The target is Nuclear receptor 2C2-associated protein.

Target sequence: MTQSLVCPHTVSRVSSVLNRNTRQFGKKHLFDQEEETCWNSDQGPSQWVWLEFPQRIRVSQLQIQFQGGFSCRRGLLEGSQRGASLHKILNFYPEDNNSLQTFPVPTAEVDQLKVTFEDTSDLFGRVVIYHLRVLGEKKAS

Starting binder: VSEVQLRRGLLLLEGLLDRPPEEREYFIARLAAGNDPELARVVRELAPAVEAEGRRRAAERARQ

Computed backbone of the complex, before any changes:
């Protein structure tokens, strides 16, 4: 029933990557389930992850593991259906530690998601994330 | 120190080798002061070598 929604057909983008070194620090490390690798952003006032799913989904939960010192105090989850304008789904408030943190999401049916990380712990506005998991149900067409 | 934390430390510090020294020092200090004592230990132990290699790369770039 509830399952991980990111799959090989999911299109993903991130706001930035340290040194533009996508091999070492790129977006794929959010979803590869490797313990050592991460998305390491470059500096900036806000960092984000964009996801496009091959079908409509019903999101129910986010799980995020930061590197402590490189997290955020405020997260924003936005989504849309059928290419409509993004709308706010959830503000969430991570703790600055290394745990895999779980954020319940009010049920939202979307095919696109944007996760924005604001008020970063790091002075330069960088985030370091080992895992980003989007959980819920795939919708029948 | 676990193998995971050693590899995390090495990967994060490798990303700093071509950054400005003040940015590198700040990043190292943030990791060393974090709530991850094993990673903090790795970072503190490797910091002198990372700084030296960063200076070497900067000097090499300046000659070109």
């Amino acid at each position: 029933m509830t399952q991980s929604l990111v799959c090989p057909h999911t299109v993903s983008r991130v706001s930035s990557v340290l040194n533009r070194n996508t091999r070492q620090f790129g977006k794929k490390h959010l979803f590869d389930q490797e313990e050592e690798t991460c998305w390491n952003s470059d500096q900036g006032p806000s960092q984000w992850v964009w996801l496009e799913f091959p079908q409509r989904i019903r999101v129910s939960q986010l799980q995020i593991q930061f590197q402590g010192g490189f997290s955020c105090r405020r997260g924003l989850l936005e989504g849309s259906q059928r290419g409509a304008s993004l709308h706010k789904i959830l503000n969430f408030y991570p703790e600055d530690n290394n745990s895999l943190q779980t954020f319940p999401v009010p049920t939202a049916e979307v095919d696109q998601l944007k996760v924005t990380f604001e008020d970063t712990s790091d002075l330069f506005g960088r985030v370091v994330i080992y895992h980003l998991r989007v959980l819920g149900e795939k919708k029948a067409s | 120190v676990s193998e995971v934390q050693l590899r995390r430390g090495l990967l994060l510090l490798e990303g700093l080798l071509d950054r400005p020294p003040e940015e590198r020092e700040y990043f190292i200090a943030r990791l060393a002061a974090g709530n991850d004592p094993e990673l903090a230990r790795v970072v503190r132990e490797l910091a002198p070598a990372v700084e030296a290699e960063g200076r070497r790369r900067a000097a090499e770039r300046a000659r070109q």

Every structure and binding effect described here is computed, not measured.

## Trial 1: Leu10

Leu10, in the binder's first helix, has no lasting contact with the target. How does p.Leu10Phe alter predicted recognition?

It is essentially unchanged. Phenylalanine makes no steady contact either, so the starting design remains the baseline, the best so far and the one each trial builds on.

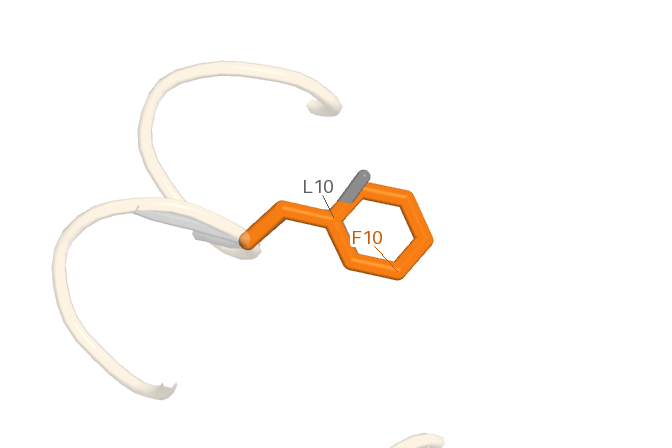
The p.Leu10Phe site, with the old side chain gray and the new one orange; target residues, blue in the close-ups, are too distant to appear. These views use one predicted model apiece and draw its polar contacts as dashes; some don't hold up in repeat predictions, and the text doesn't count them.

## Trial 2: Leu31

Leu31, in the second helix, rests against the target's Gln67 and Phe70. If p.Leu31Phe went in, would the modelled complex be more or less stable?

About equally stable, so the baseline stays. The ring keeps Gln67 but loses Phe70. Gains elsewhere, including a salt bridge from binder Arg30 to target Asp96, may offset the losses.

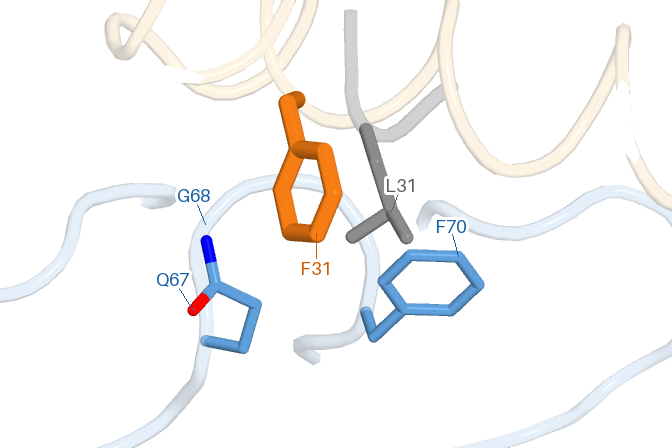
The p.Leu31Phe swap with target Gln67, Gly68 and Phe70.

## Trial 3: Leu6 and Arg19

First-helix Leu6 has no steady contact. Arg19, in the following loop, lies against target Leu18, hydrogen-bonds to Asn19 and forms a salt bridge with Asp42. Is a variant with p.Leu6Ile and p.Arg19Phe predicted to bind more strongly?

No, it appears to bind more weakly and is dropped. Ile6 stays clear of the target, while Phe19 touches Leu18 and Asn19 without arginine's polar bonds. That loss is the likely cause, though this trial cannot separate the swaps.

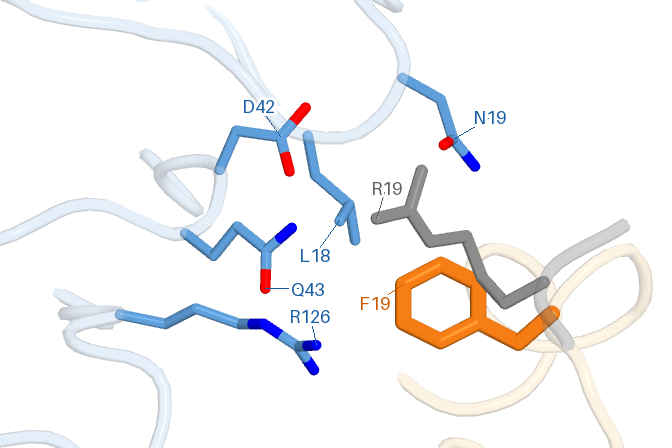
The p.Arg19Phe swap with target Leu18, Asn19, Asp42, Gln43 and Arg126.

## Trial 4: Arg7

Arg7, in the first helix, leans on target Glu36 and pairs with its charge. What does p.Arg7Leu do to computed recognition?

Very little, and the baseline stands. Leucine still touches Glu36, and binder Glu23 gains a hydrogen bond to target Gln43. The salt bridge seems dispensable.

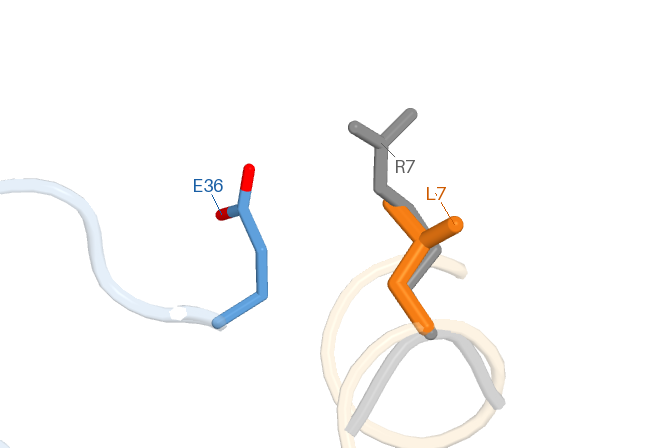
The p.Arg7Leu swap beside target Glu36.

## Trial 5: Arg19

Binder Arg19 links the target's Leu18, Asn19 and Asp42. With p.Arg19Phe alone, is the complex expected to be more or less stable?

Less stable, so the swap is discarded. Its polar bonds vanish again, as does the hydrogen bond from the binder's Gly15 backbone to target Asn19. This swap is enough to do harm, probably because an uncharged ring cannot satisfy an amide and a carboxylate.

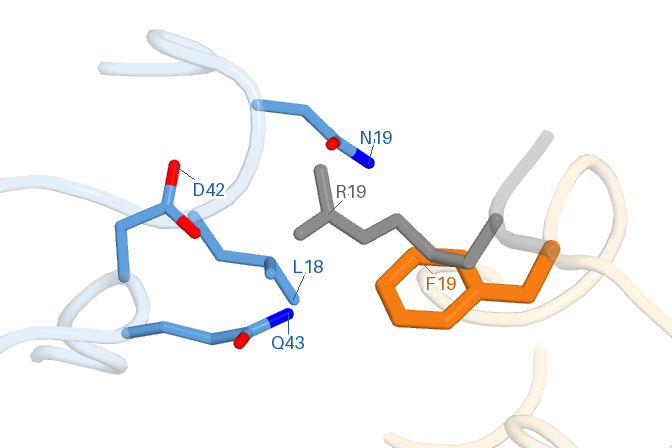
The p.Arg19Phe swap with target Leu18, Asn19, Asp42 and Gln43.

## Trial 6: Leu11 and Leu12

In the first helix, Leu11 sits against target Gln24 and Glu36, and Leu12 against Val128. Do p.Leu11Tyr and p.Leu12Arg together strengthen predicted binding?

No, it appears far weaker, and neither is kept. The variant has no reliable docked position, so its contacts cannot be read. Larger, more polar side chains may fit poorly here, but neither swap can be singled out.

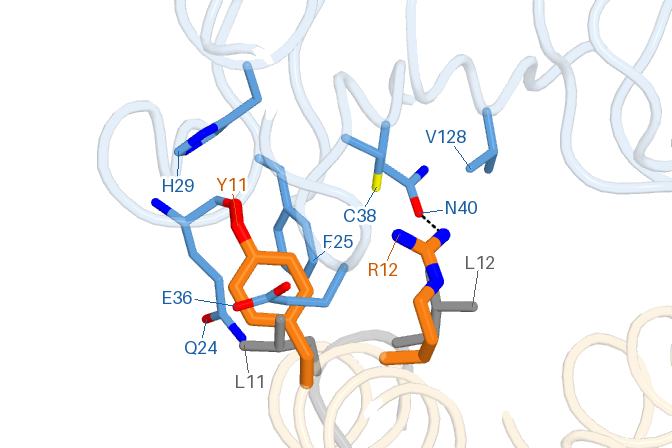
The p.Leu11Tyr and p.Leu12Arg swaps with target Gln24, Phe25, His29, Glu36, Cys38, Asn40 and Val128.

## Trial 7: Val4

Val4, early in the first helix, touches target Glu35 and Glu36. How does p.Val4Lys change modelled recognition?

Recognition worsens, and valine stays. Lysine keeps those contacts and even adds a salt bridge to Glu35, while binder Asp36 loses its hydrogen bond to target Asn98. The contacts do not clearly explain the result, though an exposed charge pair may repay little of the cost of shedding water.

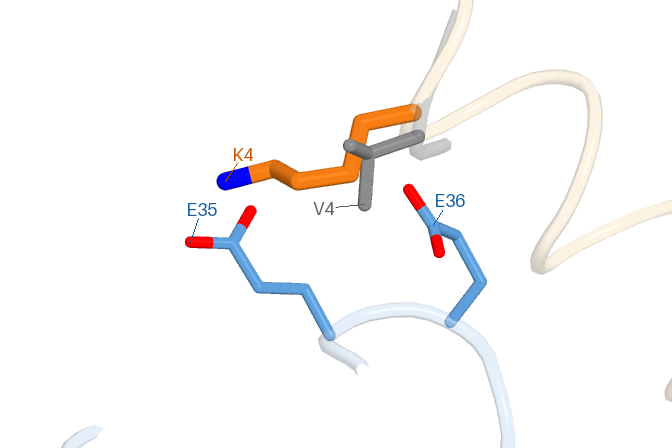
The p.Val4Lys swap with target Glu35 and Glu36.

## Trial 8: Asn35

Asn35, in the loop after the second helix, only grazes target Asp96. Would p.Asn35Lys make the predicted complex more or less stable?

About equally stable, leaving the baseline in place. Lysine brushes Asp96 and Asn97 without forming a salt bridge, so its charge probably contributes little.

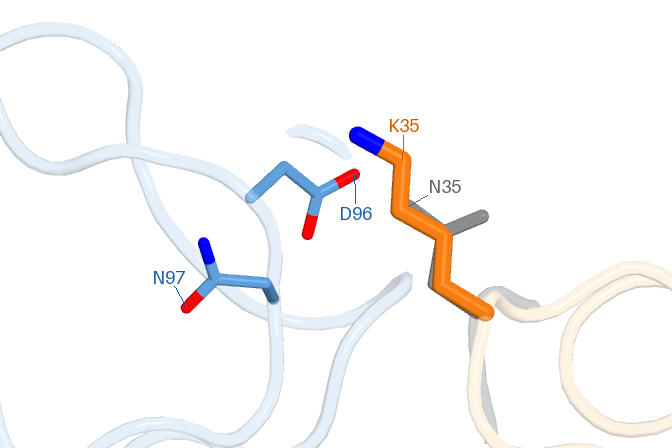
The p.Asn35Lys swap near target Asp96 and Asn97.

## Trial 9: Glu14 and Glu25

First-helix Glu14 hydrogen-bonds to target Gln24, while second-helix Glu25 has no steady partner. Is the variant with p.Glu14Asn and p.Glu25Arg expected to bind more strongly?

Yes, it appears to, and it becomes the baseline. Asn14 keeps the Gln24 bond, Arg25 finds no lasting contact, and binder Glu23 gains a hydrogen bond to target Gln43. Less negative charge may suit this acid-rich site, but neither swap can be credited alone.

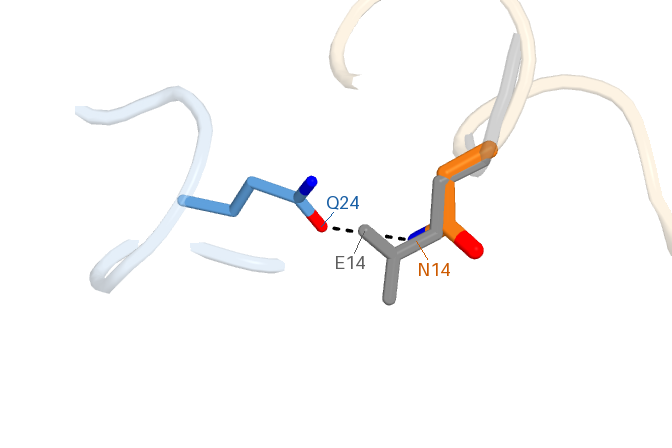
The p.Glu14Asn swap beside target Gln24.

## Trial 10: Asn35

The binder's loop residue Asn35 now skims target Asp96, Asn97 and Asn98. How does p.Asn35Gln affect predicted recognition?

It stays about the same, as does the baseline. The longer amide only grazes Asn97. Like lysine, it seems to find no firm partner.

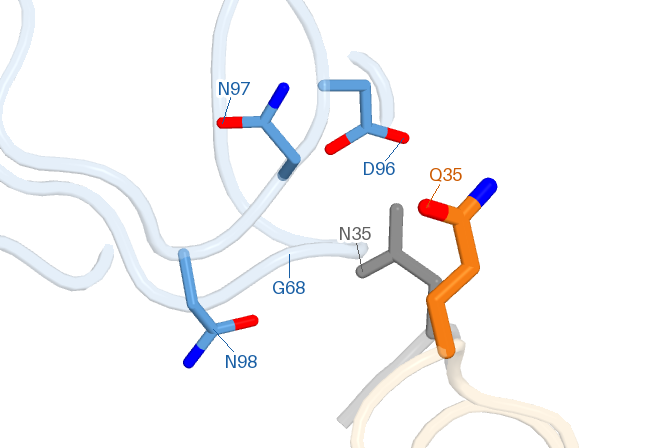
The p.Asn35Gln swap with target Gly68, Asp96, Asn97 and Asn98.

## Trial 11: Leu12

First-helix Leu12 rests on target Val128. With p.Leu12Phe, would the computed complex gain or lose stability?

It loses stability, so leucine stays. The ring touches Val128 and reaches Gln67, but binder Leu31 loses its own contact with Gln67. The extra bulk may displace useful packing.

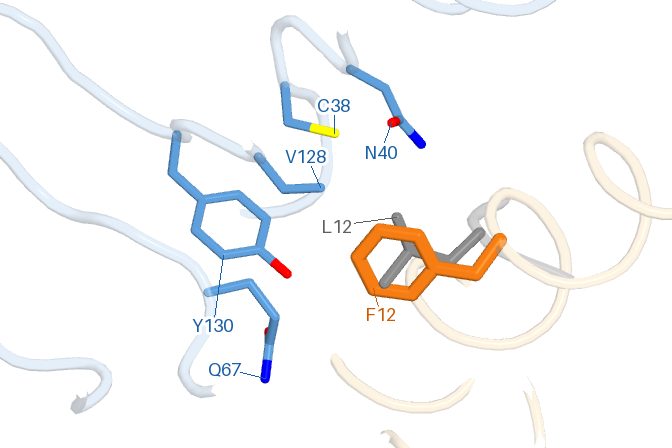
The p.Leu12Phe swap with target Cys38, Asn40, Gln67, Val128 and Tyr130.

## Trial 12: Leu12 and Asp36

Binder Leu12 contacts target Val128, and Asp36, in the binder's second loop, hydrogen-bonds to target Asn98. Are p.Leu12Met and p.Asp36Trp together predicted to tighten binding?

No, binding appears weaker, and both are dropped. Methionine trades Val128 for Gln67 and Tyr130, and tryptophan trades the hydrogen bond for contact with Gly68 and Gly69. Binder Arg30 also comes away from target Phe70. Either swap could be disturbing the fit.

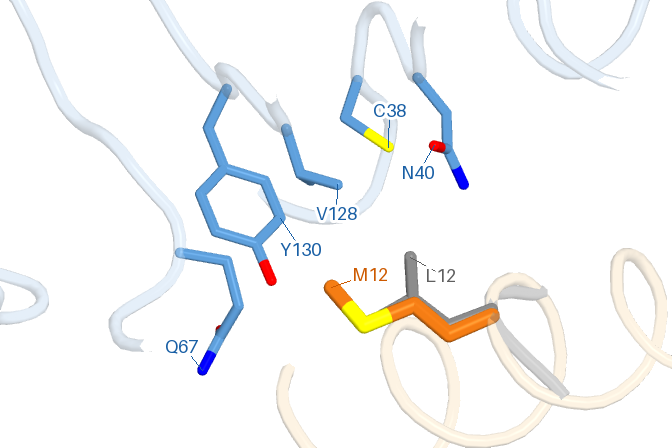
The p.Leu12Met swap with target Cys38, Asn40, Gln67, Val128 and Tyr130.

## Trial 13: Asp36

The binder's loop residue Asp36 hydrogen-bonds to target Asn98. How does p.Asp36Ser alter modelled recognition?

Hardly at all, and the baseline holds. Serine only brushes Gln67 and Asn98. The hydrogen bond seems optional, so its loss is unlikely to explain the previous trial by itself.

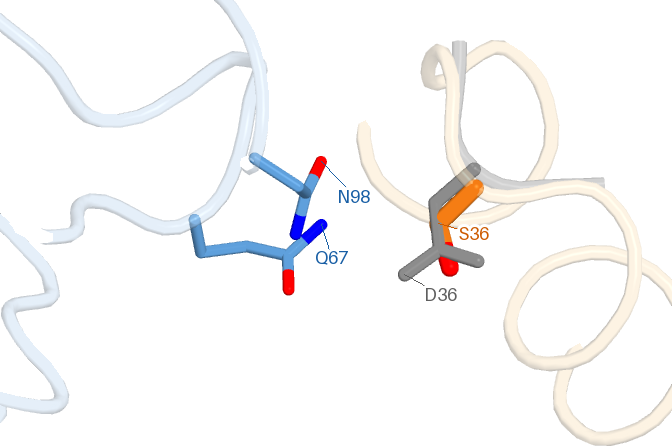
The p.Asp36Ser swap with target Gln67 and Asn98.

## Trial 14: Arg8

First-helix Arg8 hydrogen-bonds to the backbone of target Glu35 and lies along Glu36 and Tyr130. Would p.Arg8Ile raise or lower predicted stability?

It lowers stability and is not kept. Isoleucine preserves that packing but cannot donate the hydrogen bond, and binder Leu12 slips off target Val128. Arginine's polar tip probably helps seat the helix.

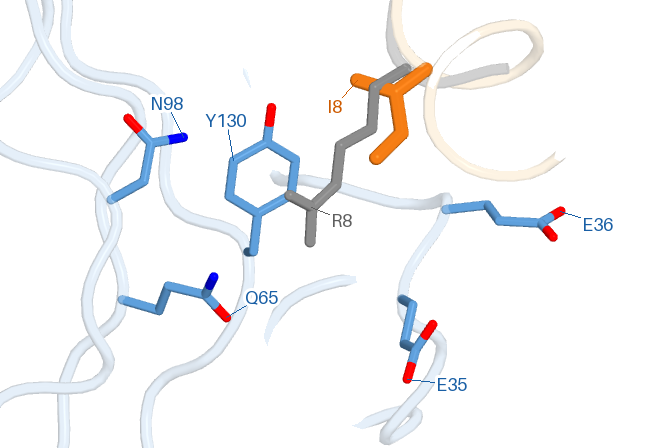
The p.Arg8Ile swap with target Glu35, Glu36, Gln65, Asn98 and Tyr130.

## Trial 15: Leu16

Leu16, at the end of the first helix, makes glancing contact with target Arg126. Is the p.Leu16Gln variant predicted to bind more strongly?

Yes, it appears to, and the swap joins the baseline. Glutamine only skims Leu18 and Arg126, while the backbone of binder Leu11 gains a hydrogen bond to target Gln24. A polar side chain may suit these surroundings better, though the contacts explain little.

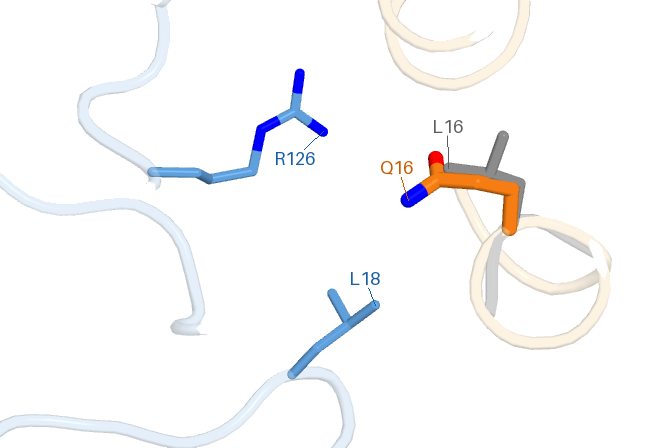
The p.Leu16Gln swap with target Leu18 and Arg126.

## Trial 16: Val4 and Leu39

First-helix Val4 touches target Glu35, and third-helix Leu39 grazes target Gln67. What do p.Val4Ala and p.Leu39Ala do to computed recognition?

It worsens sharply, and both are discarded. No dependable binding arrangement emerges. Trimming these side chains may remove packing against the target or within the binder, but their separate effects are unknown.

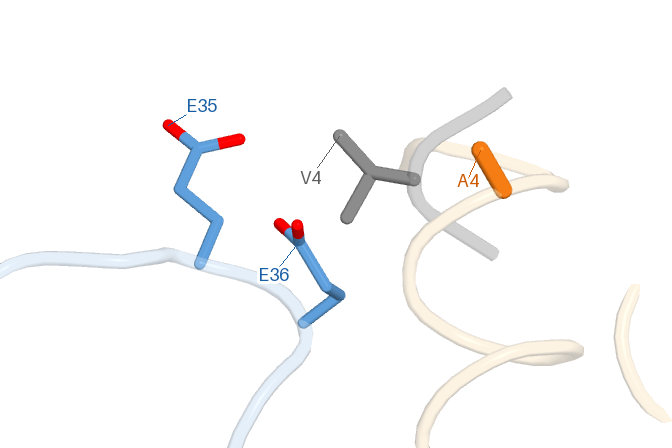
The p.Val4Ala swap, with the variant overlaid on the baseline's pose, beside target Glu35 and Glu36.

## Trial 17: Gly9

Gly9, within the first helix, has no steady target contact. If p.Gly9Gln went in, would the modelled complex be more or less stable?

More stable, and the swap is kept. Gln9 hydrogen-bonds to target Gln67, which also gains contacts with binder Leu12 and Asn35. Binder Arg8 adds a hydrogen bond to target Gln65, although Leu11 lets go of target Gln24. Glutamine probably helps by supplying a polar partner and by favoring a helix more than glycine does.

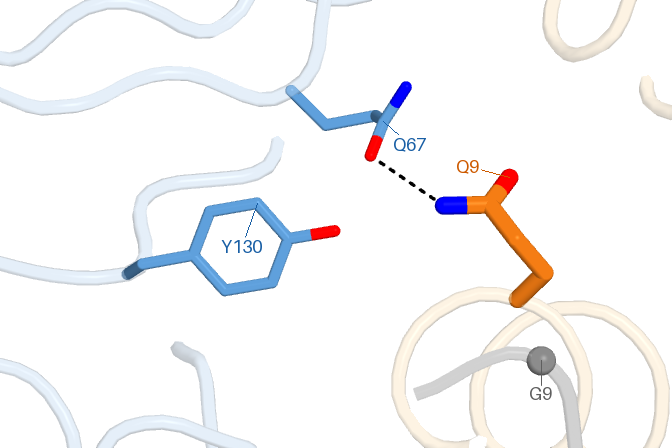
The p.Gly9Gln swap with target Gln67 and Tyr130.

## What the target asks of a binder

The best design carries p.Gly9Gln, p.Glu14Asn, p.Leu16Gln and p.Glu25Arg. It is predicted to bind far better than the starting design, with a confidently modelled interface.

Final binder: VSEVQLRRQLLLLNGQLDRPPEERRYFIARLAAGNDPELARVVRELAPAVEAEGRRRAAERARQ

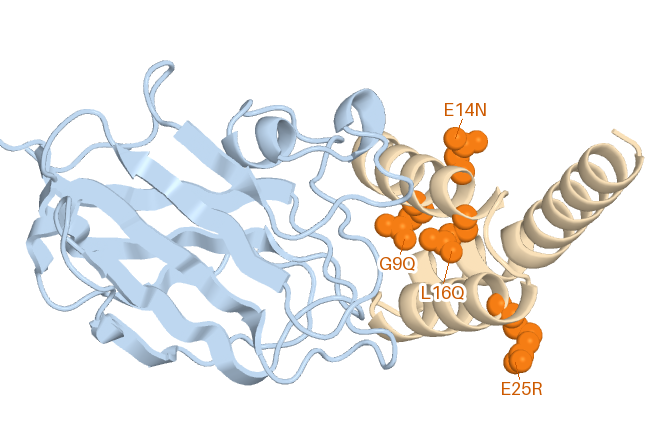
The final complex, with the target pale blue, the binder pale orange and the changed side chains as orange spheres.

The predictions favor polar side chains with specific partners: binder Arg8 for the target's Glu35 backbone and Gln65, Gln9 for Gln67, and Arg19 for Asn19 and Asp42. They also favor glutamine at position 16 and the pairing of Asn14 with Arg25.

Among nonpolar positions, they favor leucine at 12, against target Val128 and Gln67, and valine at 4, against Glu35. Leu11 and Leu39 are safest retained, though each was changed only in a pair. In the second helix, binder Glu23, Tyr26, Phe27 and Arg30 cover the target around Phe70, Leu123, Phe124 and Arg126, but no trial tests them. Binder positions 7, 10, 31, 35 and 36 tolerate the single swaps tried.

The predictions argue against replacing Arg8 or Arg19 with hydrophobic residues, enlarging Leu12, shrinking Val4 and Leu39 together, or adding lysine at position 4 for the sake of a salt bridge.